# Editing a minibinder against a maleylpyruvate isomerase domain protein

The target was a mycothiol-dependent maleylpyruvate isomerase metal-binding domain-containing protein, possibly just one domain of it. Its site combined helices and loops, with a largely nonpolar patch and several charged side chains. A 94-residue minibinder lay across it with two helices.

Target sequence: MTTDVRALFLSTADTAVRLIAHPAVGRAWDGPSALPEFSVRGLAGHLAGQIFALPTVLALDAATSEPISVLDHYLRAKWREPEVPLDDPSKVKARDSGESHAADGQDALVRRAGDAVRDLADALTREAADRVVPIPWAGTTLTLDGFITTRLLELVVHCDDLAVSVGIDTPELDPDAVAVVLDVLLKLSVDRHGPMSVLRALSRAERAPAHISAL

Starting binder: GFDFEDLTDEEKAELFNEFLALLERVTERFIEKAKELTSDEEKERIESRFDTVMDYLMPYVLYLYGDNEEYIEIATEVIEELKERVREVIEALR

In silico complex, binder last:
Amino acid sequence: MTTDVRALFLSTADTAVRLIAHPAVGRAWDGPSALPEFSVRGLAGHLAGQIFALPTVLALDAATSEPISVLDHYLRAKWREPEVPLDDPSKVKARDSGESHAADGQDALVRRAGDAVRDLADALTREAADRVVPIPWAGTTLTLDGFITTRLLELVVHCDDLAVSVGIDTPELDPDAVAVVLDVLLKLSVDRHGPMSVLRALSRAERAPAHISAL
Amino acid sequence: GFDFEDLTDEEKAELFNEFLALLERVTERFIEKAKELTSDEEKERIESRFDTVMDYLMPYVLYLYGDNEEYIEIATEVIEELKERVREVIEALR
């Protein structure tokens, strides 16, 4: 039984597009989000950007270097301290790209993200199981399905962030998509906090650490 | 590892030129795909997809070159010219 991350991504992306379209998101568009680095529109744009990343990497030159694992991709991004300041280049990039995607308003963003999901539903059926893609903004190379796994993680996490930001229930996400994402987050949490801290947080409330945040 | 801030001005310019060359190769691939399409719906979709790709790549430039107004102005002008080029080719194919 092979997990079909392409199908999980497409269904989760469709849910994300519907979330971005929500009237509560429109009402809060110019206001602050639950994340300090984002306005609501910036967070919506950042969420849609996780969808836009796929047609982008598919459009780039074919990768020839050896792909790294999903875990290694994230661990390279974690060389910085957990409390990275808001003026760090990585935070600025995420904020600026989100605002750029959202610049033409909620309806335009929804249309473009929805179109991208429809295009990907067809395009991904033609991509080989072993397709490799370059990620020039990260300086890494991943398998396509590995890259999709990273985007799925971002979709799941940021759907919750956006829903919280605008005071609505987080939309129902496919349990299999959530399971894939939780597996990655668990491994990242173990790497950051150590296995015993995570074990205690999950099994024994009375000696749990303050947190086990992976990100 | 690679650290952009450790690059010389010459190395940063060379990397920027490689980025522009990448944009041209992506554009050429989209134009070649567009020539294979027969329906107006498919042509509109590929044009929209091109715009999405270009808009996604622009924040990459802002991340690396954001303190240098000249690079940002050049990248902006090039991306808009490439979008116009694709739109014109697709209109000519109708």

All structures and outcomes here were computed, so they are plausible predictions that no measurement has confirmed. Each trial was compared with its parent, the best design up to that point.

## Trial 1: L64N

L64N was expected to weaken binding. Neither side chain at this helix 2 position touched the target steadily. Elsewhere, binder P59 and Y63 lost contact with target S97 and P89, respectively, while binder L57 reached target L60. The cost may therefore have been indirect. The parent stayed.

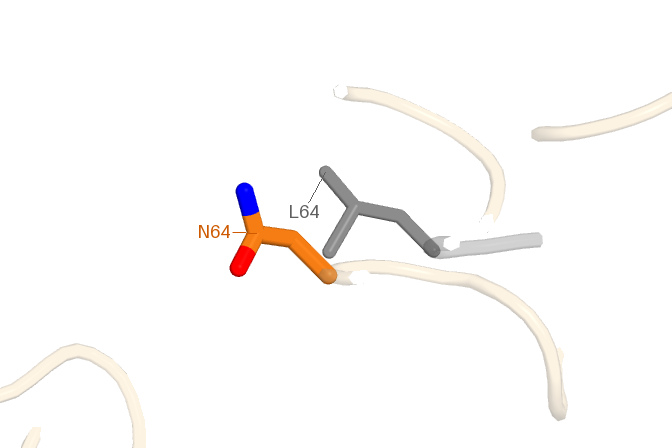
L64N, with the old side chain gray and the new one orange; target residues, blue in close-ups, were too distant to draw. Only one of the repeated predictions is pictured each time, with dashes for its possible hydrogen bonds; the text goes by what most predictions agree on, which may be fewer bonds.

## Trial 2: R25H, Y56H, Y60D

Together, R25H, Y56H and Y60D made predicted binding much weaker. On helix 1, H25 offered target D61 a hydrogen bond in place of a salt bridge. On helix 2, H56 lost target F52 and W137, while D60 gave up target P136 and paired with target K93. The new ion pair apparently could not offset these losses, though no single edit could be blamed. All were discarded.

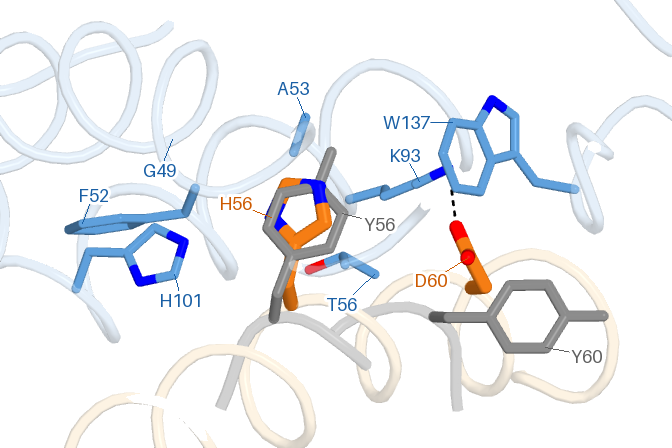
Y56H and Y60D near target F52, T56, K93 and W137.

## Trial 3: R49M

Modeling suggested that, upon R49M, the binder lost affinity for the target. This helix 2 arginine had rested on target P55 and formed a salt bridge with target D119. Methionine touched target P55 and A116, but that packing seemed a poor substitute for the charge. R49 was kept.

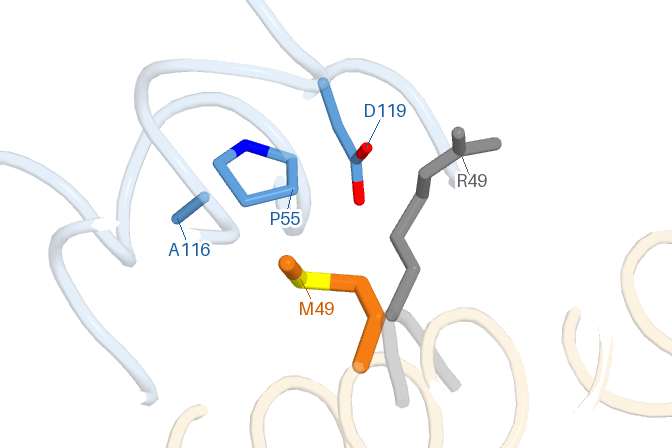
R49M beside target P55, A116 and D119.

## Trial 4: Y56I

As I read the prediction, Y56I was a large loss for binding. From helix 2, the tyrosine had spanned target G49, F52, A53, T56 and W137. The variant could not be placed reliably, so its contacts were unknown. A shorter, branched side chain probably could not cover the same surface. The edit was dropped.

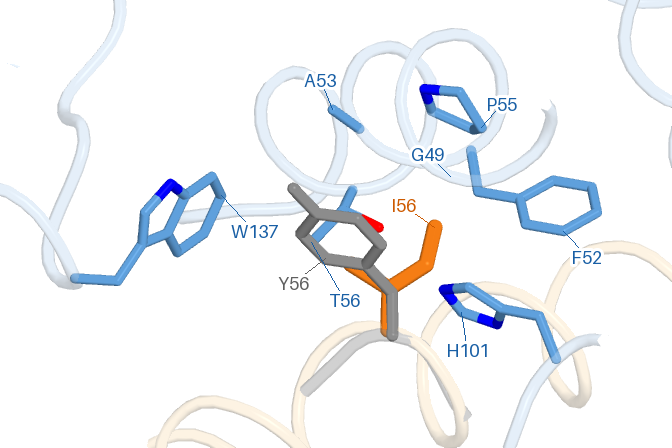
Y56I overlaid on the parent's pose, among target G49, F52, A53, T56 and W137.

## Trial 5: R25A

For the R25A variant, the computed affinity declined sharply. Trimming this helix 1 side chain to a methyl group removed its salt bridge with target D61 and left it without a lasting contact. Although binder P59 picked up target K93, the ion pair appeared to matter far more. The parent remained.

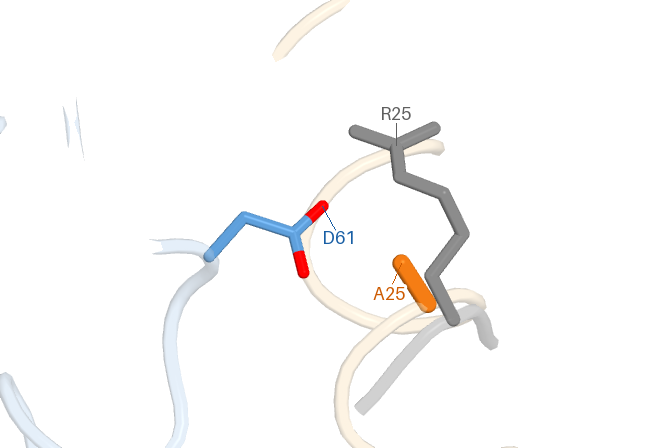
R25A opposite target D61.

## Trial 6: R45H

Judged against the parent, R45H conferred greatly diminished predicted binding. R45, on helix 2, had formed a salt bridge with target D119, whereas the variant gave no trustworthy arrangement on the target. Histidine is shorter and mostly uncharged at neutral pH, so it plausibly could not sustain that pairing. Arginine stayed.

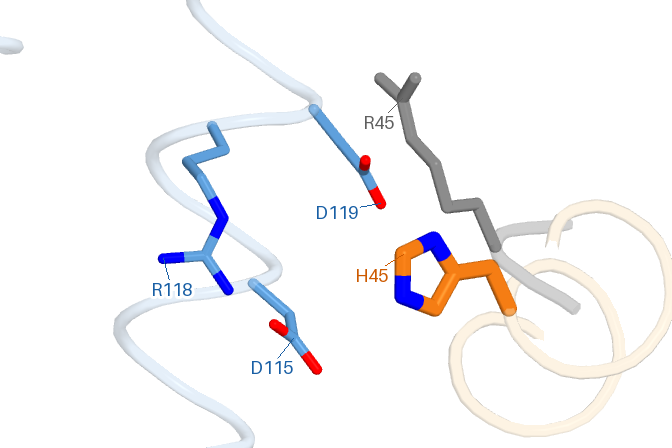
R45H near target D115, R118 and D119.

## Trial 7: Y56F, Y60V, Y63H

The combination of Y56F, Y60V and Y63H, all on helix 2, was expected to weaken binding. F56 kept the tyrosine's partners except target G49, and V60 held target W137 but lost P136. H63 preserved its packing and added a hydrogen bond to the backbone of target P89. Thinner packing might explain the result, but the edits' effects could not be separated. The set was rejected.

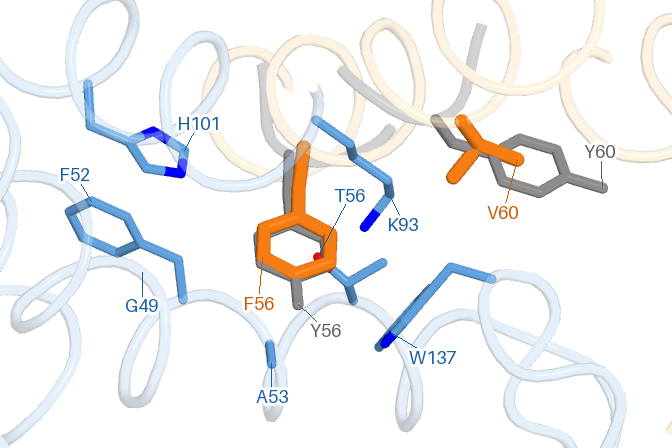
Y56F and Y60V with target G49, F52, T56 and W137.

## Trial 8: R25Y

R25Y made modeled binding much weaker. The parent's helix 1 arginine had paired with target D61, while the variant's placement was too uncertain to interpret. With the alanine result, this suggested that the position needed positive charge, which bulk could not replace. R25 was retained.

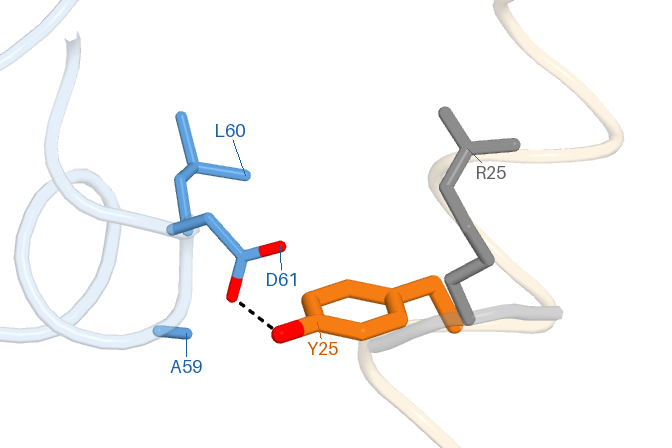
R25Y beside target A59, L60 and D61.

## Trial 9: L22M

Modeling suggested that, upon L22M, the binder gained affinity. Both side chains leaned on target L60 from helix 1, so the local contact explained little. Elsewhere, binder V26 reached target L60, binder F2 met target G139, and binder D3 formed a salt bridge with target K78. The more flexible methionine may have let the binder settle differently. This variant became the parent.

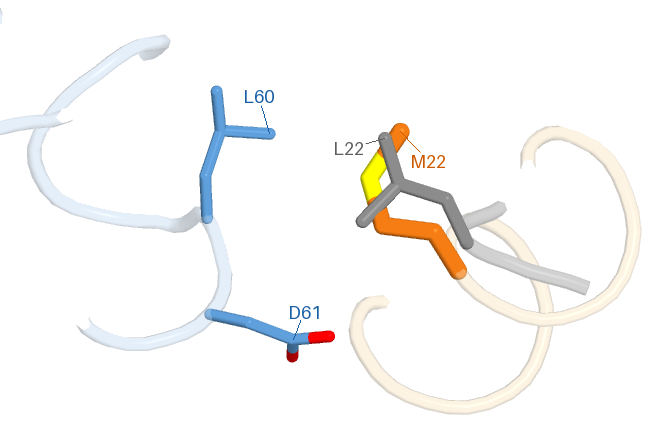
L22M next to target L60 and D61.

## Trial 10: P59N

The way I saw it, P59N was a predicted gain for binding. Proline on helix 2 had simply rested against target S97. Asparagine kept that contact and hydrogen-bonded to target S97 and H101, although binder V53 lost target A59. The amide likely suited these polar neighbors, and removing a proline may also have steadied the helix. The edit was carried forward.

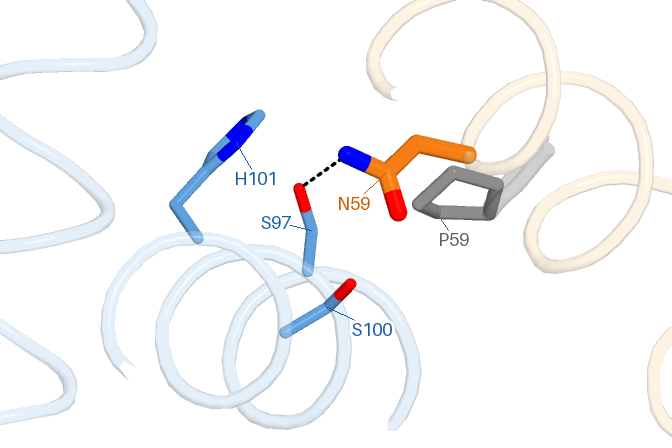
P59N with target S97, S100 and H101.

## Trial 11: G1S, M22Q

For the variant with G1S and M22Q, the predicted affinity improved. At the binder's N-terminus, glycine had only grazed the target, whereas serine hydrogen-bonded to target R76 and, backbone to backbone, to target G139. On helix 1, Q22 kept target L60 and added packing and a hydrogen bond at target D61, the latter to its backbone. Binder R25 lost its packing on that aspartate. Either edit could have supplied the benefit, and both entered the parent.

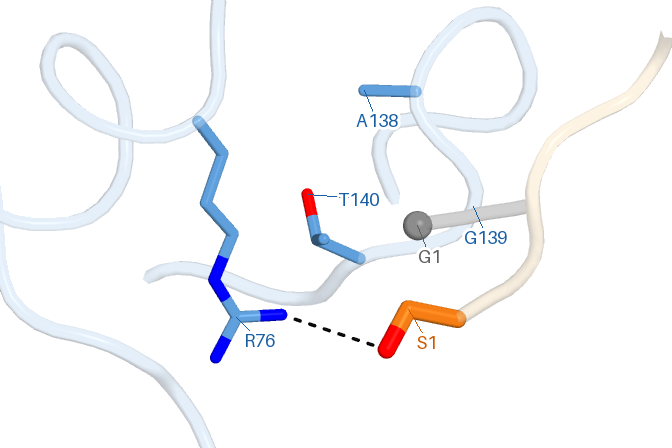
G1S near target R76, A138, G139 and T140.

## Trial 12: D51E

Judged against the parent, D51E conferred essentially no change in predicted binding. Neither acid at this helix 2 position engaged the target consistently, which fitted the neutral result. Binder S1 lost its backbone hydrogen bond with target G139 at no evident cost. The edit was not adopted.

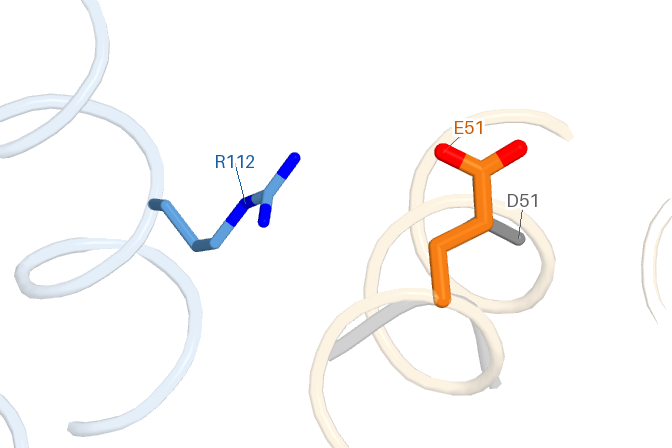
D51E with target R112.

## Trial 13: Y63M

Y63M was expected to leave binding about as it was. Like tyrosine, methionine at this helix 2 position lay against target K93 and made a backbone hydrogen bond to it, so the ring seemed dispensable. Binder N59 gained a hydrogen bond to target S100, while binder S1 lost those to target R76 and G139. The parent kept Y63.

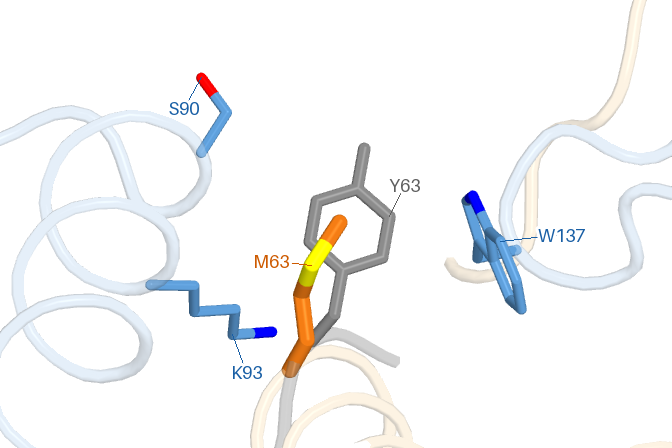
Y63M beside target S90, K93 and W137.

## Trial 14: T52I, Y56F, Y60V

T52I, Y56F and Y60V together made predicted binding stronger. Along helix 2, I52 kept target F52 and also reached target R112, F56 shed only target G49, and V60 held both target P136 and W137. Binder L64 now touched target W137, and binder F2 formed a backbone hydrogen bond with target A138.

Y56F and Y60V had also appeared in trial 7, but with a different parent and companion edit, so T52I could not take sole credit. The more hydrophobic trio may have fitted the nonpolar patch better as a group. All three were carried forward.

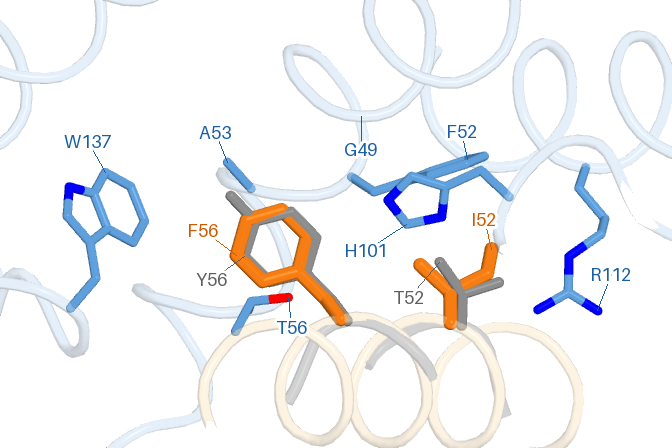
Y56F and T52I among target F52, A53, T56, R112 and W137.

## Trial 15: I52R

Modeling suggested that, upon I52R, the binder lost affinity. Arginine on helix 2 still touched target F52 and R112 and added a salt bridge with target D119. However, binder D55 lost its salt bridge with target R112, binder V53 left target P55, and binder N59 lost its hydrogen bond to target S97. A long cation beside target R112 may have unsettled these neighbors. I52 stayed.

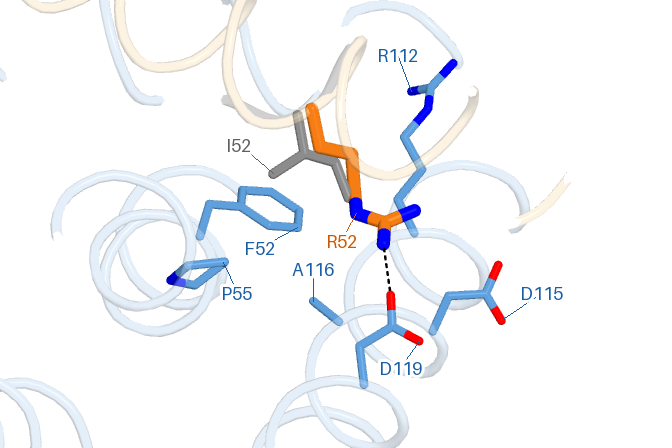
I52R with target F52, P55, R112 and D119.

## What the predictions favored

The best design came from trial 14 and was predicted to bind far better than the start. It carried G1S, L22Q (by way of methionine), T52I, Y56F, P59N and Y60V.

Final binder: SFDFEDLTDEEKAELFNEFLAQLERVTERFIEKAKELTSDEEKERIESRFDIVMDFLMNVVLYLYGDNEEYIEIATEVIEELKERVREVIEALR

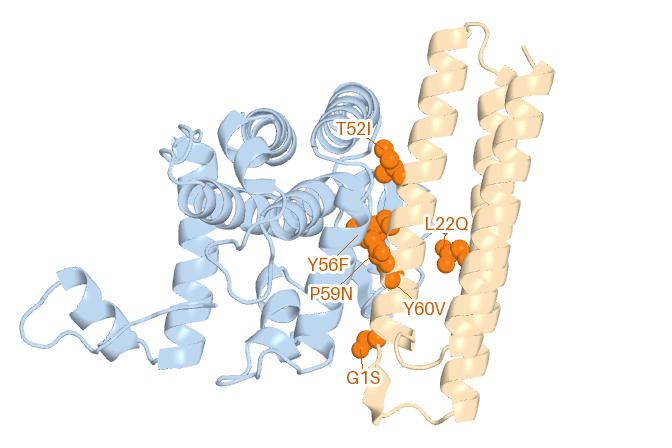
The final complex, with the target pale blue, the binder pale orange and side chains changed from the start as orange spheres.

The predictions favored arginines facing the target's acids: binder R25 and R29 at target D61, and binder R45 and R49 at target D119. Every replacement tried at 25, 45 or 49 fared worse, while R29 went untested.

Across the nonpolar patch, they favored a six-membered aromatic ring at binder position 56, against target F52, A53, T56 and W137, accompanied by hydrophobic side chains at binder 26, 52, 53, 57 and 60. Around it, they favored asparagine at binder 59 for target S97 and H101, and a flexible, unbranched side chain at binder 22, with glutamine tested only alongside S1. Binder positions 51 and 63 tolerated the single edits tried.

The changes to avoid in the binder, by these predictions, were neutralizing those arginines, swapping the ring at 56 for isoleucine, placing asparagine at 64, and putting arginine at 52, where a new salt bridge came at the expense of established contacts.